Antibody Fv substitutions against the sulfur carrier protein ThiS

The target is the bacterial sulfur carrier protein ThiS.

Target sequence: MRITLNGKLEDLPDSMMVGALVDRLGLGERQSGVAVAVNDCVVPRSQWPNTRLEEGDRVELVGAVSGG

Starting Fv, with heavy (HC) and light (LC) chains each numbered sequentially: VH: EVQLQQSGPELVKPGASVKISCKTSGYTSTFNNMYWVKQSLGKSLEWIGGNIPVLDIETYKQFFKGKATLTVDKSSSTAYMELRSLTSEDSAVYYCARLGFGYDPYLAFWGQGTSVTVSS VL: DIVMTQSQKFMSTSVGDRVSVTCKSSQNVRNYLAWYQQKPGQSPKALIYSASNRESGVPDHFTGSGSGTDFTLTISNVQSADLAEYFCQQYNPDHSTFGGGTKLEIK

This is the structural model for those sequences.
């Protein structure tokens, strides 16, 4: 599956969930500072485990600046 | 074939700093997090932290805040870890590592290790 | 931090035997557990992920099992090439931690 992640092409496993993509960031509880949009639609954190990425999706990840 | 090539061994005096490099080849993902792991003689592996380029941030395990500084040169596919104010407790082998291309965030690719020896 | 405990630091066995390396976590880590093999003088190599899934190219005599807090790496029909140290790792995204390691010696 090929998507655009923050403006760059990325090859991902098929059927990857938004939650799995965010988990690869290694932020744990700091994930509360991450916002995700898929095709210009914000995906609420509660829906990350149940929102599947599809071929050609445009994904934007935005993180809060960490204090440390 | 994915390869992570680390810089060579370091022998340094207490109080000094070292900067370890890790160059990646064959890794095709732009989701290219780099993580660092410490292995002291007779001790287990310790997670240090990592660079998360997609968010332009670094994470550190609390013990390593102030000890380690992680940076990335994207143009050369090279990551760096600087260790400062070295003591004998910092003597160890240091590994860089990357995630695989699958779902699970375990460390699929490892560098060969860089030995750091702090001698008095 | 989640503490990962491998209670056996050393194990001695013979070629053809069956060996079980145990790992306990101080908290429930579900199936977010990996096993690594480190042969003498080498860097770690991933064997098992998600508690029971073999990494590509890993022989099928390595079997991972368990969930939650109790995990086991089983090496059936031990080979001389299995001389190594084995580490478990919980990879909870926030604070990944490793077990203390188990050195397997082959007689």
């Amino acid at each position: 599956m090929r998507i655009t992640l923050n403006g760059k092409l990325e090859d991902l496993p098929d059927s990857m969930m938004v939650g799995a993509l965010v988990d690869r960031l290694g932020l744990g509880e700091r994930q509360s500072g991450v916002a995700v949009a898929v095709n210009d639609c914000v995906v609420p954190r509660s829906q990350w485990p149940n929102t599947r990425l599809e071929e050609g999706d445009r994904v934007e990840l935005v993180g809060a600046v960490s204090g440390g | 074939e994915v390869q992570l090539q680390q810089s060579g061994p370091e022998l340094v005096k207490p109080g000094a700093s070292v900067k370890i490099s890790c160059k990646t080849s064959g890794y095709t993902s732009t989701f290219n997090n780099m993580y660092w792991v410490k292995q002291s003689l007779g001790k287990s592996l310790e997670w240090i932290g990592g660079n998360i380029p997609v968010l332009d941030i670094e994470t550190y395990k609390q013990f390593f805040k102030g000890k380690a500084t992680l940076t990335v040169d994207k143009s050369s596919s090279t990551a760096y870890m600087e260790l400062r104010s070295l003591t004998s407790e910092d003597s160890a082998v240091y590994y860089c590592a990357r995630l695989g291309f699958g779902y699970d965030p375990y460390l699929a690719f490892w560098g060969q290790g860089t030995s750091v020896t702090v001698s008095s | 931090d989640i503490v990962m405990t491998q209670s056996q630091k050393f194990m001695s066995t013979s070629v053809g035997d069956r060996v079980s390396v145990t790992c306990k976590s101080s908290q429930n880590v579900r199936n977010y557990l990996a096993w690594y093999q480190q042969k003498p003088g080498q860097s770690p190599k991933a064997l098992i992920y998600s508690a029971s899934n073999r990494e590509s190219g890993v022989p099928d005599h390595f079997t991972g099992s368990g969930s939650g807090t109790d995990f086991t790496l089983t090496i059936s029909n031990v080979q001389s090439a299995d001389l190594a140290e084995y580490f478990c790792q919980q990879y909870n995204p926030d604070h990944s931690t490793f077990g203390g390691g188990t050195k397997l010696e082959i007689k």

All structures and binding effects described here come from computation rather than measurement.

Round 1. Binding with HC threonine 30 to arginine, HC leucine 55 to tryptophan and HC glycine 102 to histidine is predicted to worsen. In the parent sequence, HC Thr30 in CDR-H1 hydrogen-bonds to target Glu10, HC Leu55 in CDR-H2 rests against target Leu25, Leu61 and Val62, and the backbone of HC Gly102 in CDR-H3 bonds to target Arg24. Each replacement is larger, so crowding is plausible, but the variant cannot be placed reliably enough to tell.

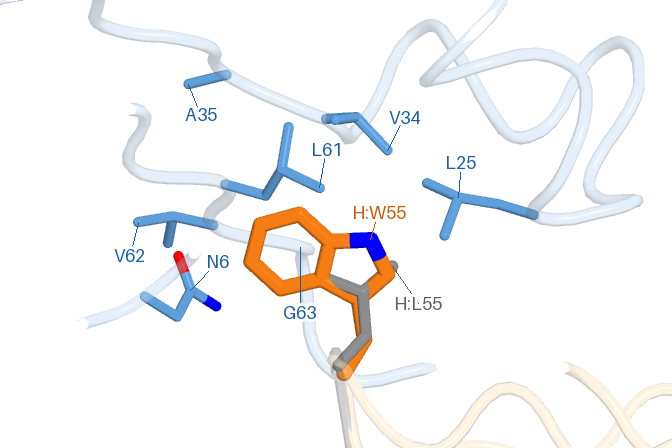
HC leucine 55 to tryptophan, overlaid on the parent pose near target Leu25, Leu61 and Val62, with the old side chain gray, the new one orange and target residues blue. Here and below, any dashes link polar atoms that lie close in one sampled model; the discussion ignores those that don't recur across predictions.

Round 2. Carrying HC tyrosine 35 to serine, HC valine 54 to phenylalanine and HC leucine 55 to tyrosine, the binder is expected to bind worse than the parent sequence. HC Tyr35 only grazes the target, whereas HC Val54 and Leu55 cover a hydrophobic patch that includes target Leu5, Leu25 and Leu61. Aromatic rings may fit poorly there, though again no dependable pose emerges.

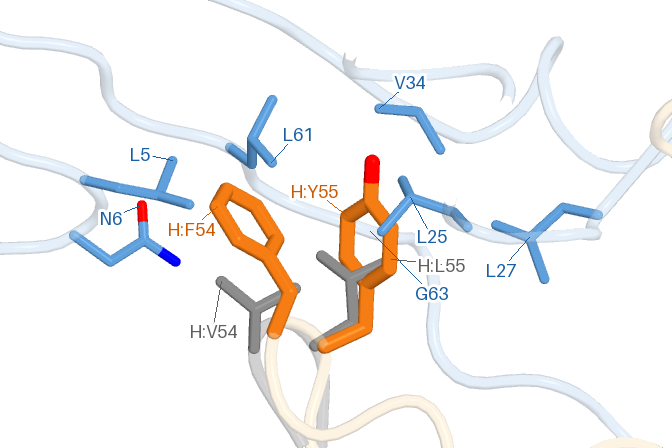
HC valine 54 to phenylalanine and leucine 55 to tyrosine, overlaid on the parent pose near target Leu5, Leu25 and Leu61.

Round 3. When it comes to HC tyrosine 35 to arginine, HC tyrosine 103 to leucine and LC proline 93 to leucine, predicted binding gets worse. Of these, only HC Tyr103 is well engaged, lying against target Pro13 and Met16 and hydrogen-bonding to that loop's backbone. A leucine side chain cannot make such bonds, which may matter, but the variant's placement is uncertain.

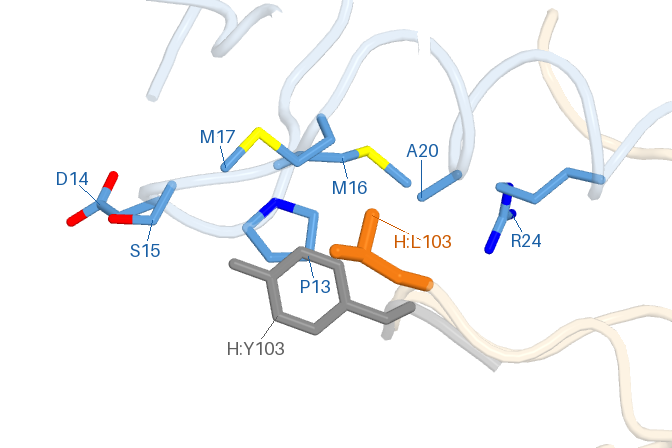
HC tyrosine 103 to leucine, overlaid on the parent pose beside the target loop from Pro13 to Met17.

Round 4. Our model suggests that HC threonine 30 to aspartate with HC phenylalanine 31 to tyrosine enhances recognition of the target. HC Asp30 trades the threonine's hydrogen bonds with target Glu10 for a salt bridge with target Lys8. HC Phe31 lay among target Leu5, Leu21, Arg24 and Leu25; the tyrosine lies along target Leu5, Lys8 and Glu10 and bonds to the backbone of Leu5 and Asn6. A ring with a polar tip seems well suited to these strands, although the two effects cannot be separated. CDR-H2 gains some packing, while HC Asn33 loses its bond to target Arg24. This becomes the parent sequence.

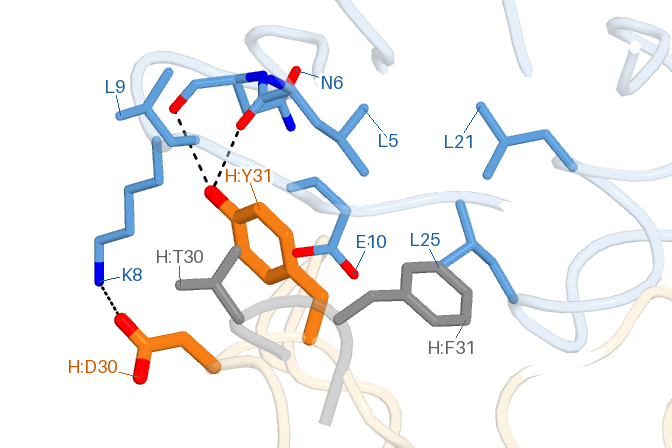
HC threonine 30 to aspartate and phenylalanine 31 to tyrosine, with target Leu5, Asn6, Lys8 and Glu10.

Round 5. Swap in HC asparagine 32 to aspartate, HC asparagine 33 to proline and HC isoleucine 57 to glutamate, and the binder ends up stronger in the prediction. Previously without a stable partner, HC position 32 now forms a salt bridge with Arg24 on the target helix. HC Pro33 replaces a bond to the backbone of target Leu25 with packing against that residue, and may stiffen CDR-H1. HC Glu57 gives up contact with target Val65 to pair with target Arg30. Matching both arginines with acids plausibly outweighs the loss of the bridge between HC Asp30 and target Lys8. All three substitutions join the parent sequence.

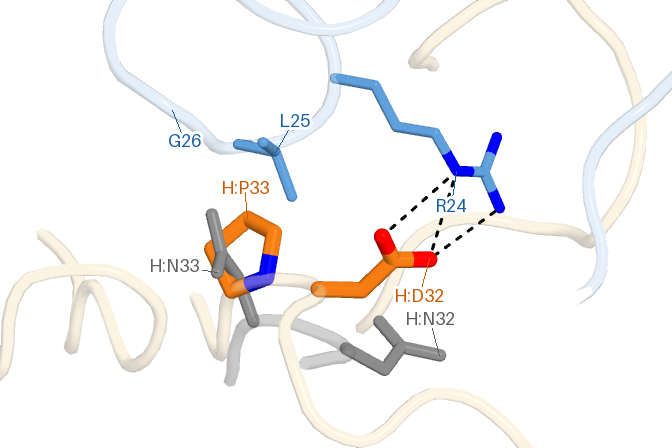
HC asparagine 32 to aspartate and asparagine 33 to proline, with target Arg24, Leu25 and Gly26.

Round 6. As far as binding the target goes, HC aspartate 32 to glycine with LC histidine 95 to leucine is predicted to be highly detrimental. LC Leu95 in CDR-L3 touches target Glu29 just as the histidine does, but HC Gly32 loses both the packing and the salt bridge with target Arg24. That loss is the likelier cause, perhaps compounded by a looser loop.

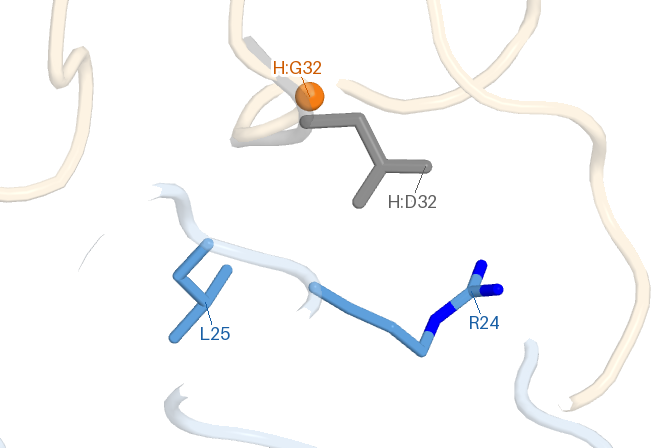
HC aspartate 32 to glycine, with target Arg24 and Leu25.

Round 7. Binding with HC proline 33 to isoleucine, HC tyrosine 103 to arginine and LC proline 93 to tyrosine worsens sharply in the model. The parent sequence has HC Pro33 on target Leu25, and HC Tyr103 against target Pro13, Met16 and Ala20 with a bond to the Met17 backbone; LC Pro93 is peripheral. Disturbing two packed sites could explain the drop, but there is no trustworthy pose to inspect.

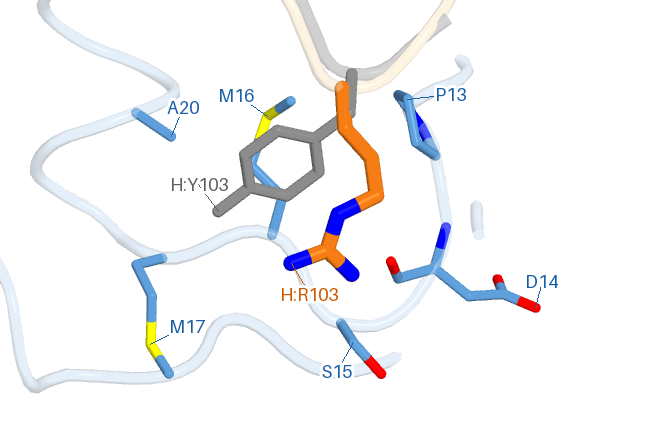
HC tyrosine 103 to arginine, overlaid on the parent pose near target Pro13, Met16, Met17 and Ala20.

Round 8. Carrying HC isoleucine 52 to leucine and HC glycine 100 to serine, the binder is predicted to bind about as well as the parent sequence. HC Leu52 keeps contact with target Gly26 but lets go of Leu27. HC Ser100 preserves the bond to target Arg24, which uses the binder's backbone and can evidently accommodate a small side chain. Neither substitution is retained.

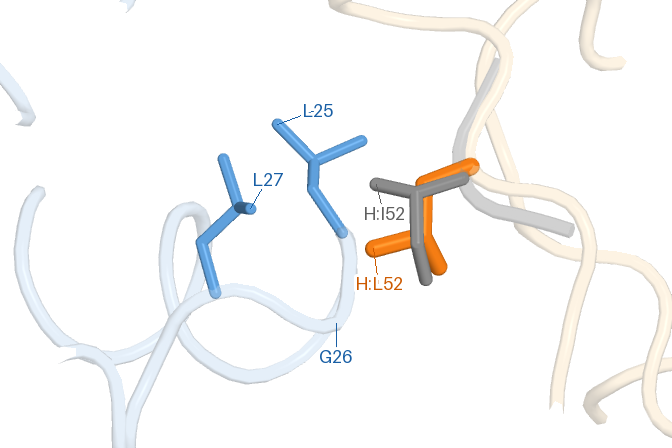
HC isoleucine 52 to leucine, with target Leu25, Gly26 and Leu27.

Round 9. With HC phenylalanine 101 to aspartate and LC proline 93 to serine, modelled binding gets worse. Both original residues merely brush the target, as does LC Ser93. HC Asp101 adds a backbone hydrogen bond to target Arg24, but no salt bridge, while HC Asp32 loses its packing against that arginine. Another acid nearby may simply disturb the existing arrangement.

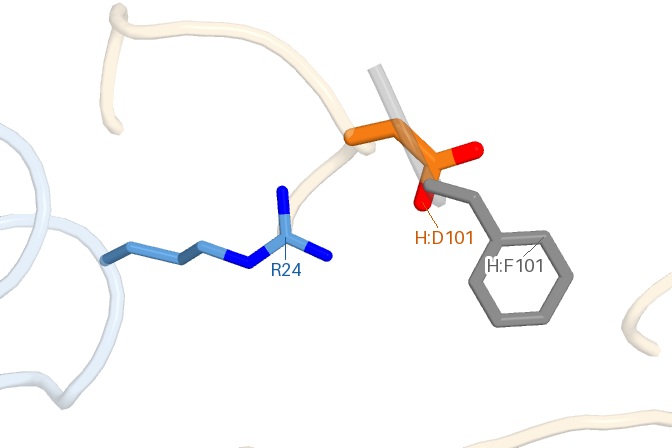
HC phenylalanine 101 to aspartate, with target Arg24.

Round 10. Our model suggests that combining HC proline 33 to isoleucine, HC leucine 55 to glutamate and HC glutamate 57 to tyrosine greatly hinders recognition. HC Leu55 normally covers target Leu27, Leu61, Val62 and Gly63, a surface where a carboxylate would be costly to bury. The variant also removes the acid paired with target Arg30 and the proline on target Leu25. Any of these could contribute, and the pose is too uncertain to choose among them.

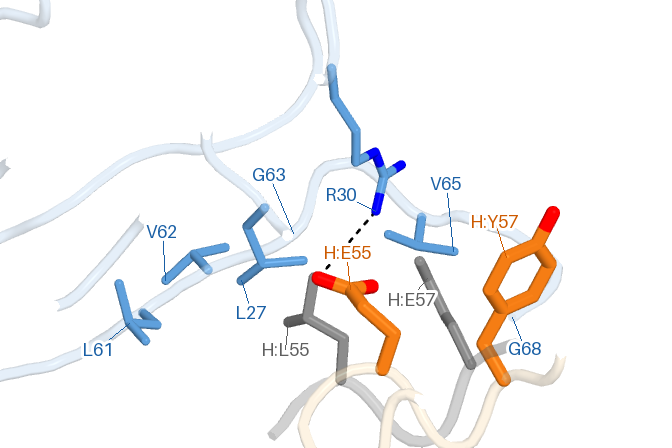
HC leucine 55 to glutamate and glutamate 57 to tyrosine, with target Leu27, Arg30, Leu61 and Val62.

Round 11. Swap in HC aspartate 32 to glycine and HC proline 33 to glycine, and the expected result is a much weaker binder. No convincing complex is found. Glycines offer neither a charge for target Arg24 nor a side chain for target Leu25, and two in a row probably leave CDR-H1 too flexible.

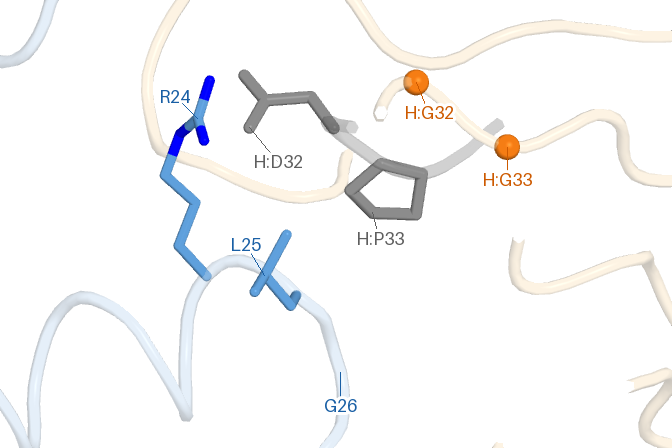
HC aspartate 32 to glycine and proline 33 to glycine, with target Arg24, Leu25 and Gly26.

Round 12. For binding, HC leucine 55 to isoleucine with HC glycine 100 to arginine is computed to be detrimental. HC Ile55 keeps target Leu27 but loses the strand from Leu61 to Gly63, suggesting that shape matters as well as hydrophobicity. Unlike the earlier serine, HC Arg100 loses the backbone bond to target Arg24, perhaps through bulk or like charge. HC Asp30 regains its bridge to target Lys8, without rescuing the variant.

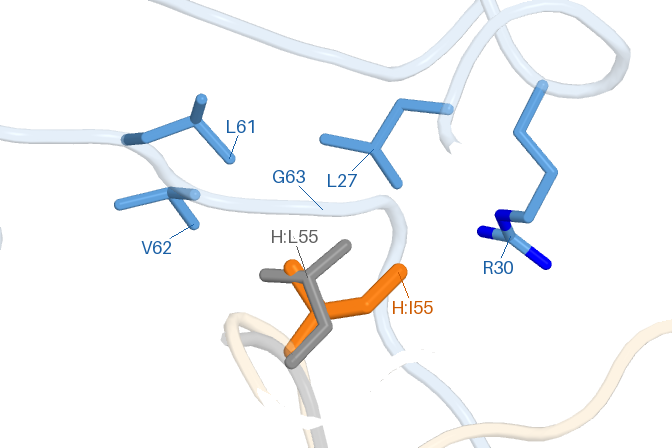
HC leucine 55 to isoleucine, with target Leu27, Leu61, Val62 and Gly63.

Round 13. Binding with HC serine 29 to glycine, HC aspartate 30 to glutamate and HC aspartate 32 to glutamate is predicted to worsen. The longer acids form salt bridges with target Lys8 and Arg24, respectively, but HC Glu32 lacks the aspartate's packing on the arginine. Meanwhile target Glu10 loses its hydrogen bonds to HC Ser29 and to the backbone of HC positions 30 and 31. Charge pairing apparently cannot make up for that close fit.

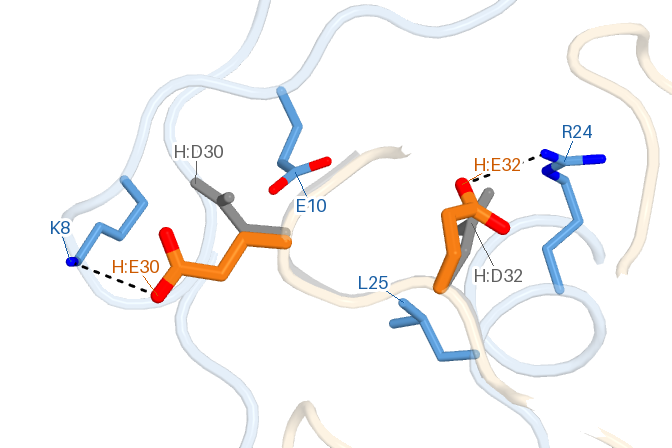
HC aspartate 30 to glutamate and aspartate 32 to glutamate, with target Lys8, Glu10 and Arg24.

Round 14. Carrying HC serine 29 to arginine, HC tyrosine 31 to glutamate and HC leucine 99 to phenylalanine, the binder is expected to bind worse than the parent sequence. HC Arg29 leaves target Glu10 for Leu12 and the Asp11 backbone, bringing its charge near target Arg24. HC Glu31 pairs with target Lys8 but sits close to the acidic Glu10 and loses the tyrosine's hydrogen bonds. HC Phe99 rests on target Arg24 as the leucine does, so the CDR-H1 changes are the stronger suspects.

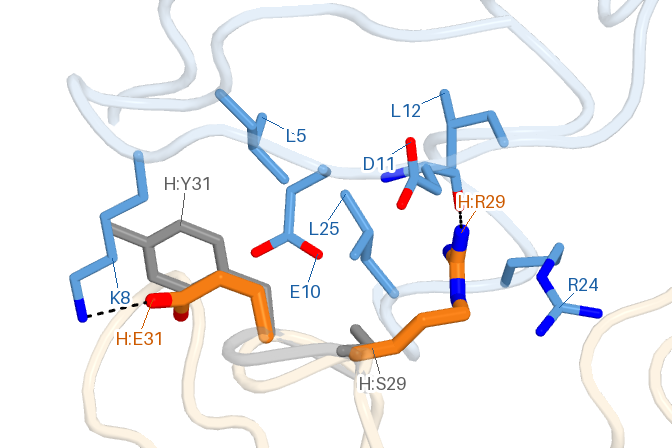
HC serine 29 to arginine and tyrosine 31 to glutamate, with target Lys8, Glu10, Asp11, Leu12 and Arg24.

Round 15. When it comes to HC proline 33 to valine and HC proline 105 to tryptophan, predicted binding gets far worse. Locally, both gain contacts: HC Val33 keeps target Leu25 and adds Gly26 and a main-chain bond to Arg24, while HC Trp105 spreads over target Ala20, Asp23 and Arg24, where the proline hardly reached. However, HC Tyr31 loses its bonds to target Asn6 and Glu10, and HC Leu55 loses target Gly63. Pro33 may help hold CDR-H1 in shape, though the tryptophan could equally be displacing the binder.

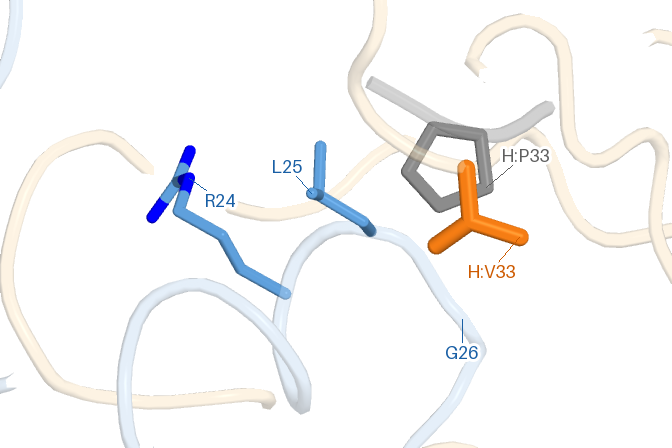
HC proline 33 to valine, with target Arg24, Leu25 and Gly26.

Round 16. Our model suggests that HC phenylalanine 101 to isoleucine with LC histidine 95 to asparagine hinders recognition. HC position 101 remains marginal, and LC Asn95 loses the histidine's contact with target Glu29. HC Asp30 also switches from its backbone bond with target Glu10 to the bridge with Lys8. These modest shifts do not clearly explain the decline.

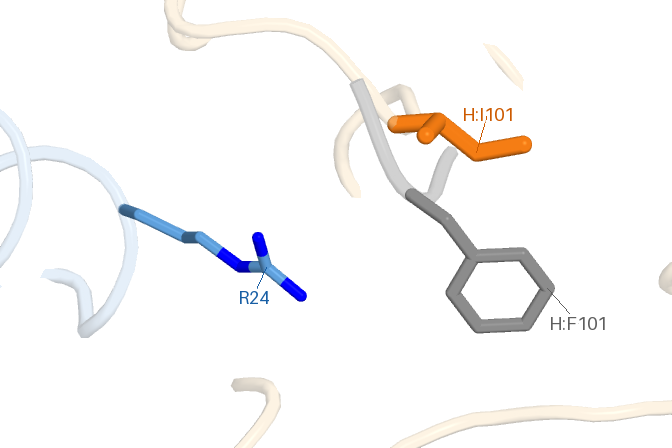
HC phenylalanine 101 to isoleucine, with target Arg24.

Round 17. Swap in HC tyrosine 31 to serine, HC tyrosine 103 to leucine and LC proline 93 to tyrosine, and the modelled binder ends up much weaker. HC Ser31 hydrogen-bonds to target Glu10 but abandons all the ring's packing. HC Leu103 keeps target Pro13 and Met16 while losing Ala20 and the Met17 backbone bond. LC Tyr93 scarcely reaches the target, so losing both HC tyrosines is the probable cause.

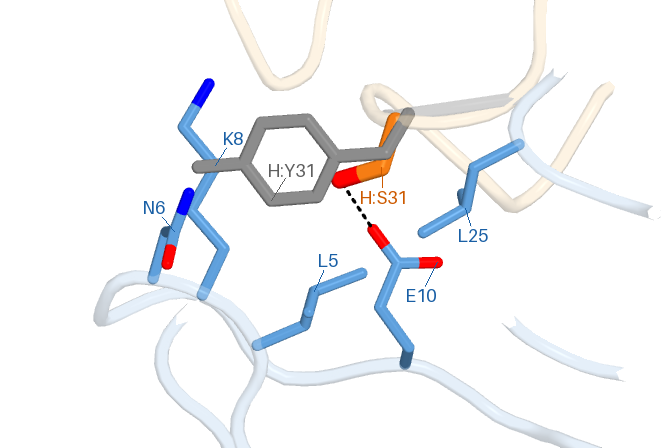
HC tyrosine 31 to serine, with target Leu5, Asn6, Lys8 and Glu10.

Round 18. As far as binding goes, HC tyrosine 31 to methionine with HC tyrosine 103 to glutamate is predicted to be detrimental. HC Met31 still lies along target Leu5, Lys8 and Glu10, and HC Glu103 against target Met16 and Ala20, but neither reproduces its tyrosine's hydrogen bonds. Partial packing seems an insufficient replacement.

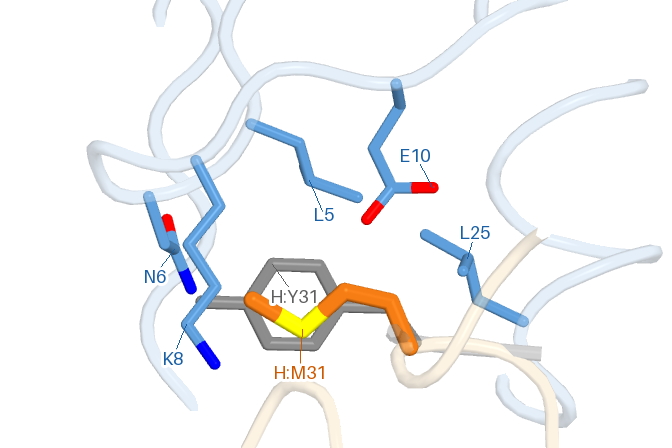
HC tyrosine 31 to methionine, with target Leu5, Asn6, Lys8 and Glu10.

The best design overall comes from round 5 and carries HC Asp30, Tyr31, Asp32, Pro33 and Glu57. It is predicted to bind far better than the starting Fv, with moderate confidence in the modelled interface.

Final sequence: VH: EVQLQQSGPELVKPGASVKISCKTSGYTSDYDPMYWVKQSLGKSLEWIGGNIPVLDEETYKQFFKGKATLTVDKSSSTAYMELRSLTSEDSAVYYCARLGFGYDPYLAFWGQGTSVTVSS VL: DIVMTQSQKFMSTSVGDRVSVTCKSSQNVRNYLAWYQQKPGQSPKALIYSASNRESGVPDHFTGSGSGTDFTLTISNVQSADLAEYFCQQYNPDHSTFGGGTKLEIK

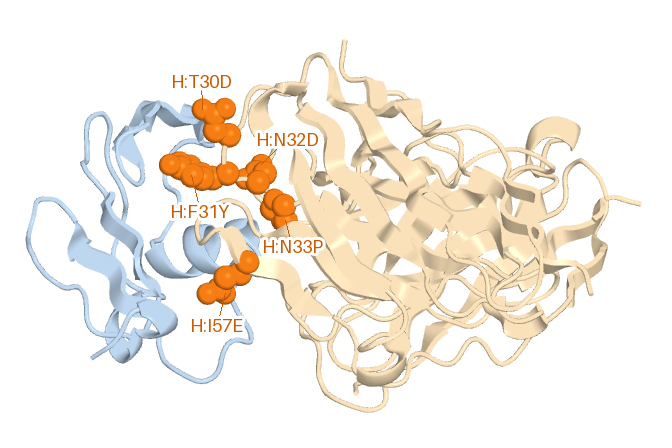
The final complex, with the target pale blue, the binder pale orange and side chains that differ from the start as orange spheres.

The predictions favor an interface carried mainly by HC, although every round changes several residues, so individual preferences remain inferences. Target Arg24 is central, taking a short acid at HC 32, packing from HC Leu99 and backbone bonds from small residues at HC 100 and 102. Target Arg30 suits an acid at HC 57. The target's Leu5 to Glu10 segment favors HC Ser29, Asp30 and Tyr31, and keeping the bonds to Glu10 appears more useful than bridging to Lys8. A second tyrosine, at HC 103, combines packing and hydrogen bonding on the target's Pro13 to Met17 loop. The hydrophobic patch around target Leu25, Leu27 and Leu61 favors proline at HC 33 and aliphatic residues at HC 52, 54 and 55, especially leucine at 55. LC contributes only an edge contact with target Glu29.

The same predictions argue against glycine at HC 32, replacing HC Pro33 or either contacting tyrosine, aromatic or charged side chains at HC 54 and 55, and added positive charge near target Arg24. They also discourage winning a new local contact at the expense of the hydrogen bonds that seat CDR-H1 on the target.